The target is a DUF1307 domain-containing protein from an unclassified Streptococcus.

Target sequence: MKKIFLSLLMLTSLFMTSCSQKETNTKPDSTSSQADVIKVDQVVTETYQYQEDLDGQVKTMTETITYQGEQFLSLDLLIEEPLDEETQAILAEQDFANIKDEIIRQIESDSSFSKLKSLKGVTTNLDLRDDYVFVVRVVIDMQVVDFDQLLQVPGLPETFADFKVLKPQDYIISLIAQGATQLKE

Starting minibinder: QRRSIREAIQKFFAGTLLRVAKRLLKKIKKRERDADGKSKEEKEKLKQERHIVRVLLLLAFAMARKLQ

This is the structural model for those sequences.
Amino acid sequence: MKKIFLSLLMLTSLFMTSCSQKETNTKPDSTSSQADVIKVDQVVTETYQYQEDLDGQVKTMTETITYQGEQFLSLDLLIEEPLDEETQAILAEQDFANIKDEIIRQIESDSSFSKLKSLKGVTTNLDLRDDYVFVVRVVIDMQVVDFDQLLQVPGLPETFADFKVLKPQDYIISLIAQGATQLKE
Amino acid sequence: QRRSIREAIQKFFAGTLLRVAKRLLKKIKKRERDADGKSKEEKEKLKQERHIVRVLLLLAFAMARKLQ
């Protein structure tokens, strides 16, 4: 579904360029069209999820990866961290909406987080859900983000520098090796 | 397969949560020393902020734990 939508756009562009109808006089014999030879990698979006169940509290981490060929286009990381019983008890004794807003404001006032959030190509979202799950979402547009600026964010590991040369296929292999499974819609 | 972006983000947020908790706790302790005889509203604010520090610490430890 997602592949078909994006590949239609790419194929339309290539067909216009190829003037394929000149080749079509040769056409009917070639089962592999000239498009196969010109080959345009389709944009692929895949979702991988890792879950850890600790006594009925399920931590979920979901990575949605968009790539074209060997080019990483974007990474969407969603972390859903369930709160333990002690934390839930604290929140239940408070005005939840007010304490949630204050917690998020305190996190967002941090200079390192603020620097990350300010980067072009980086989107962050924090939430504390009323079913007692802390949510962190980070989306990185690899085509837009400046990796030199990522390296300047204090507390980000050098792993982001490696992303400049990391193939999406190698990253996906490592996710599966760590226990992630691919989600299907 | 040395590190994933997932692990990098978890470490970053654990550090952020811990740093924020430490900063807020430091401010609370200073205000508590200065707040002797302060209004009921100020005392309730300090109590709420101590709860927030505890939540931040618990989240920092949860984010830092290894998934495997």

All structures and binding effects here are computed, not measured.

## Mutant 1

Problem: Binder Ser4 grazes target Tyr171, Ile5 meets target Leu75 and Phe160, and Leu58 lies against target Glu86. What do p.Ser4Thr, p.Ile5Phe and p.Leu58Arg do?

Solution: The mutant ranks higher and becomes the reference, the design that later replacements build on. Thr4 packs against target Tyr171 and Leu175, Phe5 reaches target Leu77, Val138 and Ile140, and Arg58 forms salt bridges with target Asp84 and Glu86. Fuller packing and complementary charge may both contribute.

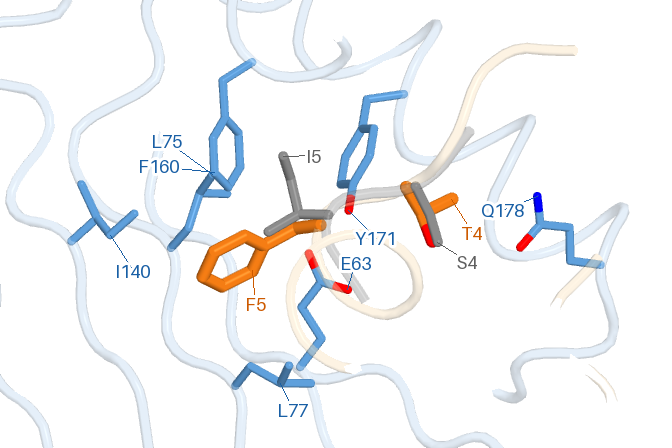
Replacements p.Ile5Phe and p.Ser4Thr near target Leu75 and Tyr171, with old side chains gray, new ones orange and target residues blue. Throughout, dashed lines are the polar contacts of just the one model drawn; only those that persist from model to model count as bonds in the text.

## Mutant 2

Problem: Binder Arg6 touches target Tyr50, Val20 target Gln106 and Asp110, and Leu59 target Leu83 and Phe134. How do p.Arg6Tyr, p.Val20Leu and p.Leu59Phe fare?

Solution: Predicted binding is weaker. Tyr6 adds target Leu175, Leu20 trades target Asp110 for Ile107, and Phe59 keeps the same partners. These contacts do not explain the decline.

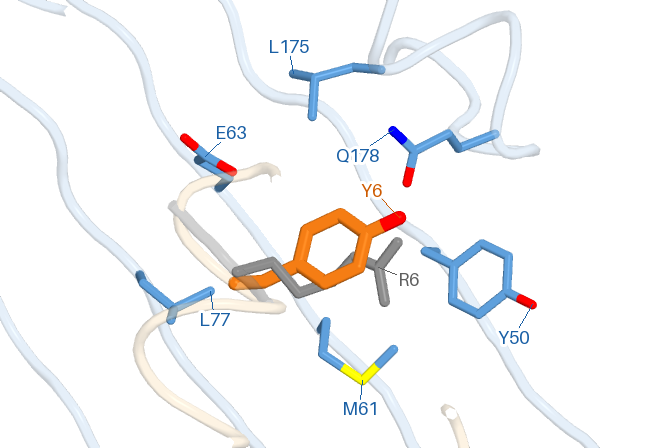
Replacement p.Arg6Tyr near target Tyr50 and Met61.

## Mutant 3

Problem: Binder Arg3 contacts target Pro157 and Thr159, Leu17 target Ile107, and Val55 target Thr87, Ile90, Leu91 and Ile103. What follows from p.Arg3Glu, p.Leu17Phe and p.Val55Leu?

Solution: The ranking hardly moves, so the reference stays. Phe17 gains target Phe134, Glu3 loses target Thr159, and Leu55 meets only target Leu83 and Ile103. Gains and losses may cancel.

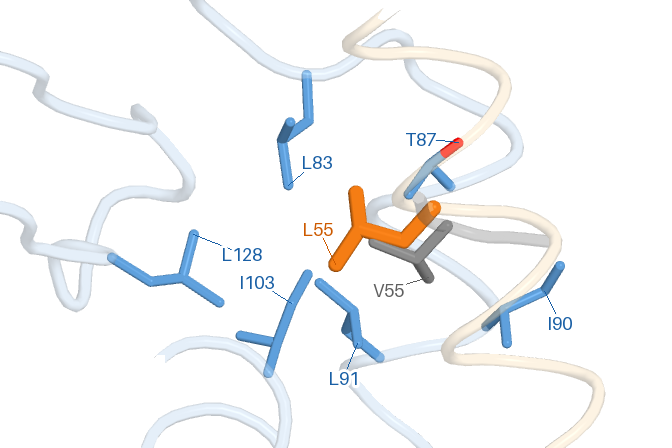
Replacement p.Val55Leu near target Leu83 and Ile103.

## Mutant 4

Problem: Binder Arg2 pairs with target Asp162, Thr4 rests on target Tyr171, and Glu7 brushes target Gln178. Do p.Arg2Glu, p.Thr4Ser and p.Glu7Ala matter?

Solution: Predicted binding is about the same. Glu2 hydrogen-bonds to target Gln178, perhaps offsetting the lost salt bridge and Ser4's looser packing. Ala7 has no lasting contact.

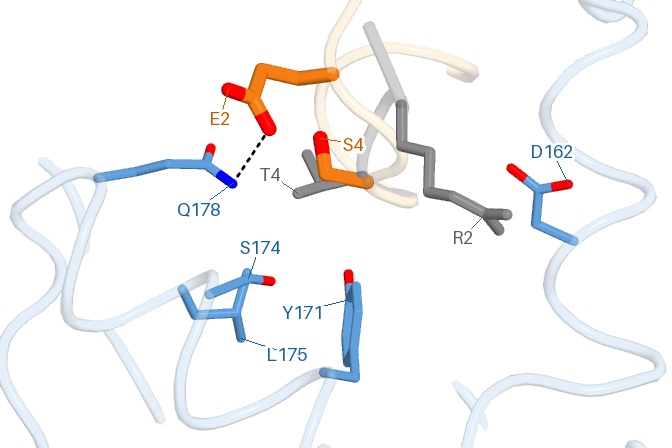
Replacements p.Thr4Ser and p.Arg2Glu near target Tyr171 and Gln178.

## Mutant 5

Problem: Binder Arg2 pairs with target Asp162, Val20 touches target Gln106 and Asp110, and Gln48 skims target Ile99. What about p.Arg2Ile, p.Val20Thr and p.Gln48Phe?

Solution: This mutant is predicted to bind more tightly and becomes the reference. Ile2 settles against target Leu166 and Tyr171, Phe48 covers target Asn98, Ile99 and Glu102, and Thr20 keeps target Gln106. New nonpolar packing at two sites is a plausible cause.

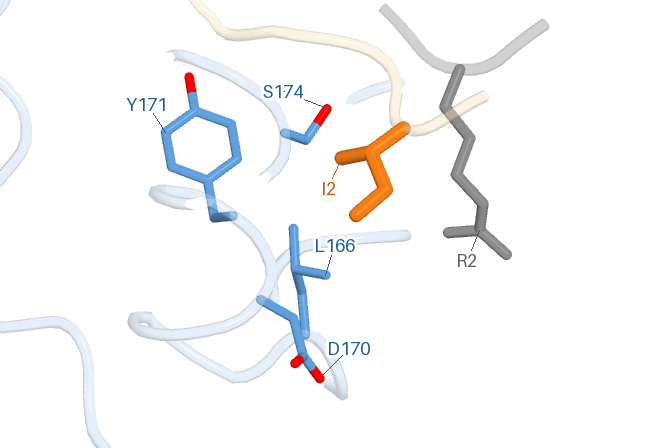
Replacement p.Arg2Ile near target Leu166 and Tyr171, with the old binder overlaid on the new pose.

## Mutant 6

Problem: Binder Phe13 sits among target Phe113, Leu126, Val136 and Val138; Thr16 touches target Asp110; Arg23 hydrogen-bonds to target Gln106 and Ser109. What do p.Phe13Trp, p.Thr16Tyr and p.Arg23Asn bring?

Solution: The design ranks lower. Both new rings reach target Ile107, but Asn23 loses the hydrogen bonds and binder Phe12 loses target Ser112 and Phe113. The added bulk may displace Phe12.

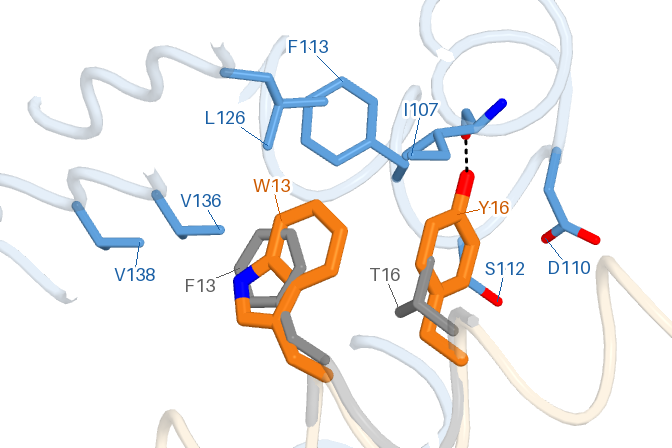
Replacements p.Phe13Trp and p.Thr16Tyr near target Ile107 and Phe113.

## Mutant 7

Problem: Binder Arg3 pairs with target Asp162, Gln10 hydrogen-bonds to target Lys59, and Phe13 occupies its nonpolar pocket. How do p.Arg3Lys, p.Gln10Ser and p.Phe13Met compare?

Solution: They rank level with the reference. Both polar links disappear, and Met13 retains only target Phe113 and Val136. Those links seem dispensable, and methionine may be nonpolar enough for the pocket.

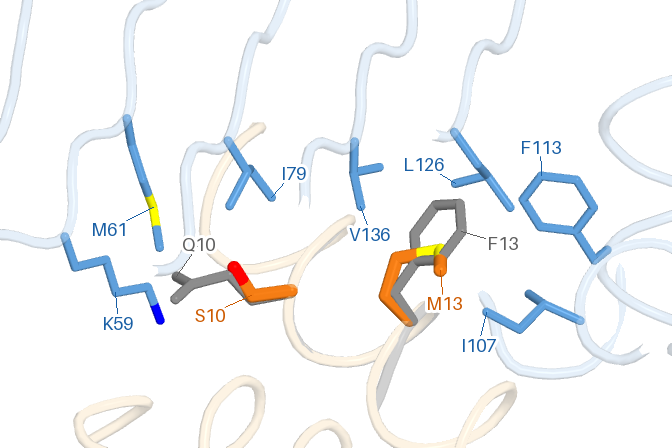
Replacements p.Phe13Met and p.Gln10Ser near target Phe113 and Lys59.

## Mutant 8

Problem: Binder Arg3 pairs with target Asp162, Ala62 touches target Glu81, and Arg65 target Leu54. What happens with p.Arg3Ala, p.Ala62Lys and p.Arg65Ser?

Solution: Predicted binding holds steady. Lys62 forms a salt bridge with target Glu81, possibly compensating as Ala3 loses its bridge and Ser65 disengages.

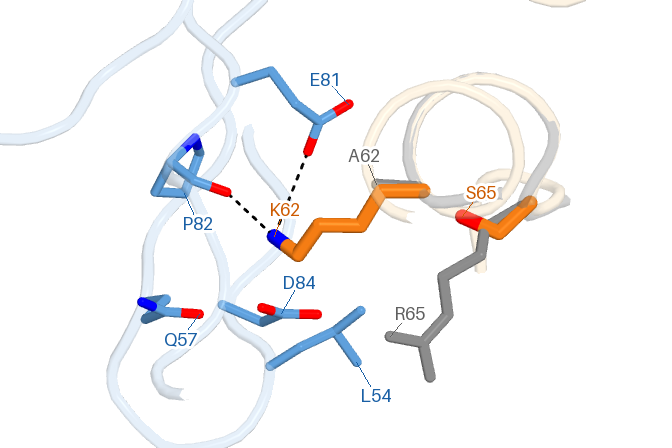
Replacements p.Ala62Lys and p.Arg65Ser near target Glu81 and Leu54.

## Mutant 9

Problem: Binder Arg6 contacts target Tyr50 and Met61, Ile9 target Leu77 and Val138, and Val55 target Ile90 and Ile103. Where do p.Arg6Ile, p.Ile9Asp and p.Val55His lead?

Solution: The mutant ranks far worse, although Ile6 adds target Leu175 and His55 hydrogen-bonds to target Gln94. Asp9 puts a negative charge in a nonpolar site close to target Glu63. Charge burial and repulsion are likely costs, though this replacement is not tested alone.

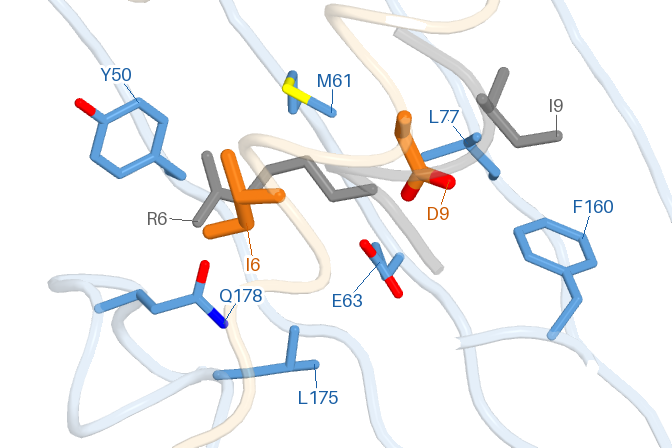
Replacements p.Arg6Ile and p.Ile9Asp near target Met61 and Glu63.

## Mutant 10

Problem: Binder Leu17 touches target Ile107 and Phe134, Arg54 pairs with target Glu86, and Lys66 grazes target Glu52. What do p.Leu17Phe, p.Arg54Asn and p.Lys66Gln do?

Solution: The rank is essentially unchanged. Phe17 keeps both partners, Asn54 loses the salt bridge, and Gln66 is unengaged. Binder Arg58 still pairs with target Glu86, perhaps making a second bridge redundant.

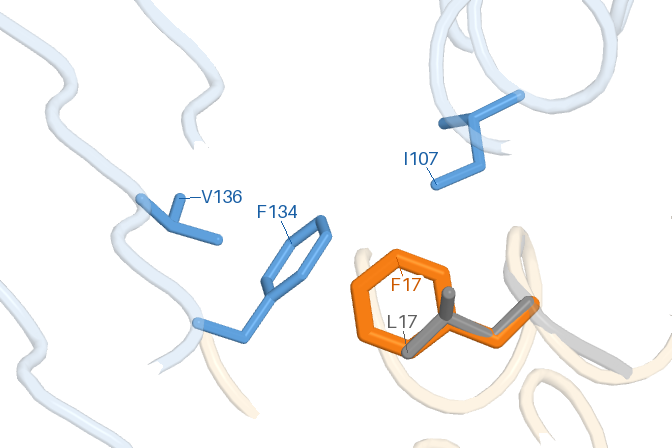
Replacement p.Leu17Phe near target Ile107 and Phe134.

## Mutant 11

Problem: Binder Ile2 lies against target Leu166 and Tyr171, Arg3 pairs with target Asp162, and Val55 meets target Ile90. How do p.Ile2Ser, p.Arg3Asn and p.Val55Tyr fare?

Solution: The design is predicted to bind more weakly. Asn3 hydrogen-bonds to target Thr159 and Asp162, and Tyr55 adds target Leu91 and Ile99, but Ser2 leaves its patch. Lost packing or an oversized residue 55 could be responsible.

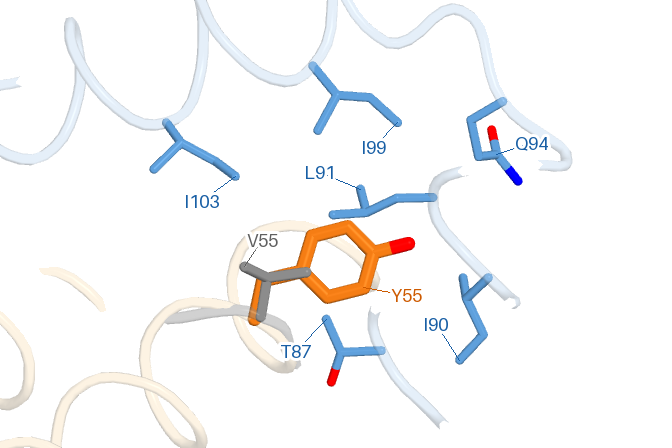
Replacement p.Val55Tyr near target Leu91 and Ile99.

## Mutant 12

Problem: Binder Thr16 touches target Asp110, Thr20 target Gln106, and Arg54 target Glu86 and Ile90. What comes of p.Thr16Gln, p.Thr20Phe and p.Arg54Leu?

Solution: This combination ranks lower. Gln16 hydrogen-bonds to target Ser112, Phe20 finds no new partner, and Leu54 loses a salt bridge. Binder Phe13 and Leu17 also shed contacts, suggesting that larger neighbors unsettle the first helix.

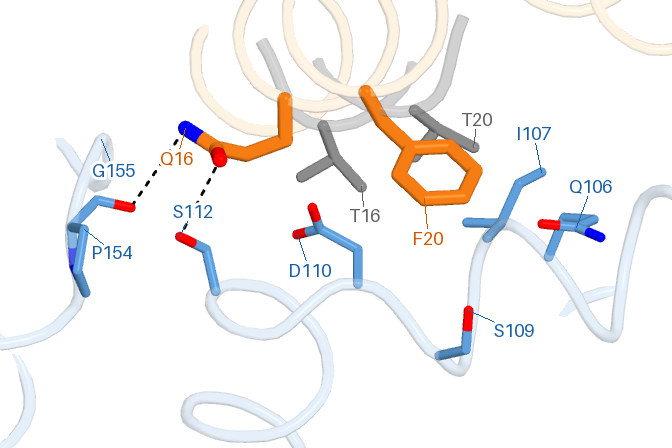
Replacements p.Thr16Gln and p.Thr20Phe near target Ser112 and Gln106.

## Mutant 13

Problem: Binder Ala8 contacts target Thr159, Ile9 target Leu77 and Val138, and Phe12 target Phe113 and Leu116. Do p.Ala8Gln, p.Ile9Met and p.Phe12Tyr shift the ranking?

Solution: Not appreciably. Gln8 hydrogen-bonds to target Thr159, Tyr12 does so to target Ser112, and Met9 adds target Phe160. The new bonds may merely repay the cost of taking polar groups out of water.

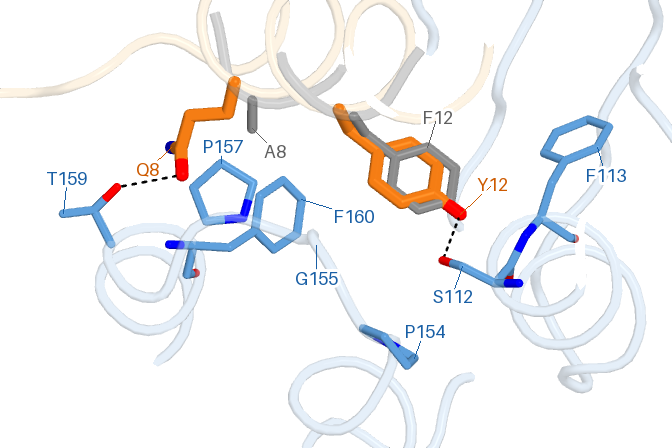
Replacements p.Phe12Tyr and p.Ala8Gln near target Ser112 and Thr159.

## Mutant 14

Problem: Binder Ile2 meets target Leu166 and Tyr171, Phe5 target Leu75, Val138 and Ile140, and Leu67 target Glu52. What about p.Ile2Phe, p.Phe5Leu and p.Leu67Ala?

Solution: Predicted binding stays similar. Phe2 keeps only target Leu166, Leu5 retains target Leu75, Leu77 and Phe160, and Ala67 still touches target Glu52. Nonpolar character may matter more here than exact shape.

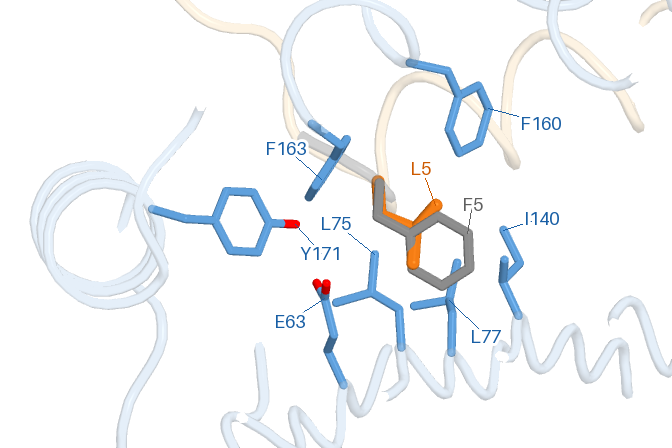
Replacement p.Phe5Leu near target Leu75 and Phe160.

## Mutant 15

Problem: Binder Ala8 rests on target Pro157, Val55 on target Ile90 and Ile103, and Leu67 on target Glu52. What follows from p.Ala8Ile, p.Val55Arg and p.Leu67Phe?

Solution: Weaker binding is predicted. Ile8 gains target Leu156 and Phe67 disengages. Arg55 bridges to target Asp84 and Glu86 but leaves Ile103, possibly a poor trade since binder Arg58 already serves those acids.

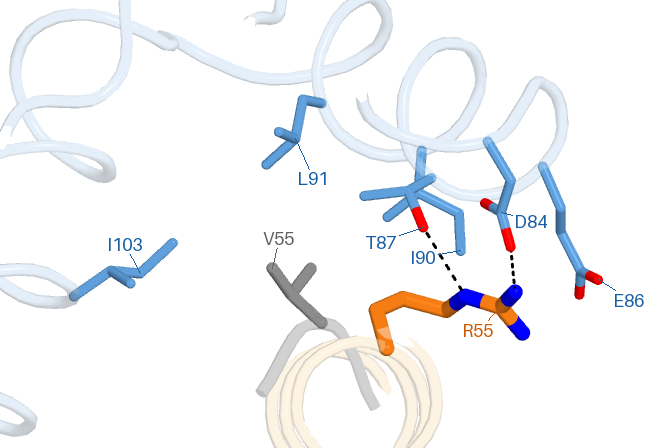
Replacement p.Val55Arg near target Asp84, Glu86 and Ile103.

## Mutant 16

Problem: Binder Thr4 touches target Tyr171 and Leu175, Leu24 target Gln106, and Leu59 target Leu83 and Phe134. How do p.Thr4Ser, p.Leu24Lys and p.Leu59Lys compare?

Solution: The mutant ranks worse. Ser4 loses target Leu175, Lys24 keeps its partner, and Lys59 exchanges target Leu83 for a salt bridge with Glu81. Charge beside target Phe134 may cost more than the bridge returns.

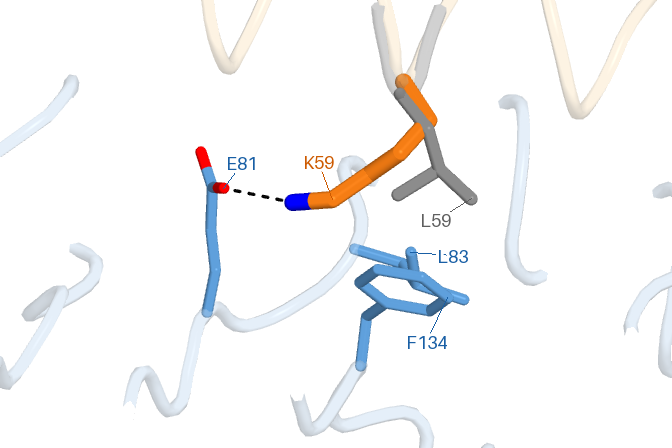
Replacement p.Leu59Lys near target Glu81, Leu83 and Phe134.

## What the predictions favor

The best design is mutant 5, carrying p.Arg2Ile, p.Ser4Thr, p.Ile5Phe, p.Val20Thr, p.Gln48Phe and p.Leu58Arg. It ranks higher than the start, and its interface is confidently predicted.

Final sequence: QIRTFREAIQKFFAGTLLRTAKRLLKKIKKRERDADGKSKEEKEKLKFERHIVRVLLRLAFAMARKLQ

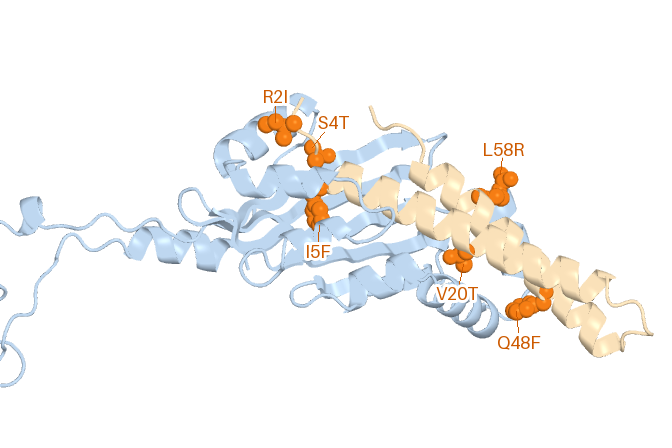
The final complex, with the target pale blue, the binder pale orange and side chains that differ from the start as orange spheres.

The modelled interface rests on binder Phe5, Ile9, Phe12, Phe13 and Leu17 in the first helix, and Ile52, Val55 and Leu59 in the second. The predictions favor keeping these largely nonpolar, with room for Leu5, Met9, Tyr12, Met13 or Phe17. They also favor designs with nonpolar side chains at binder positions 2 and 48, and arginine at 58 facing target Asp84 and Glu86.

Because replacements come in groups, preferences at single binder positions remain inferences. The predictions lean toward small residues at 16 and 20, valine or leucine at 55, and keeping Arg6 and Arg23. They disfavor designs with tryptophan at 13, lysine or phenylalanine at 59, aromatic or charged residues at 55 and, most sharply, the combination that puts an acid at 9 beside target Glu63.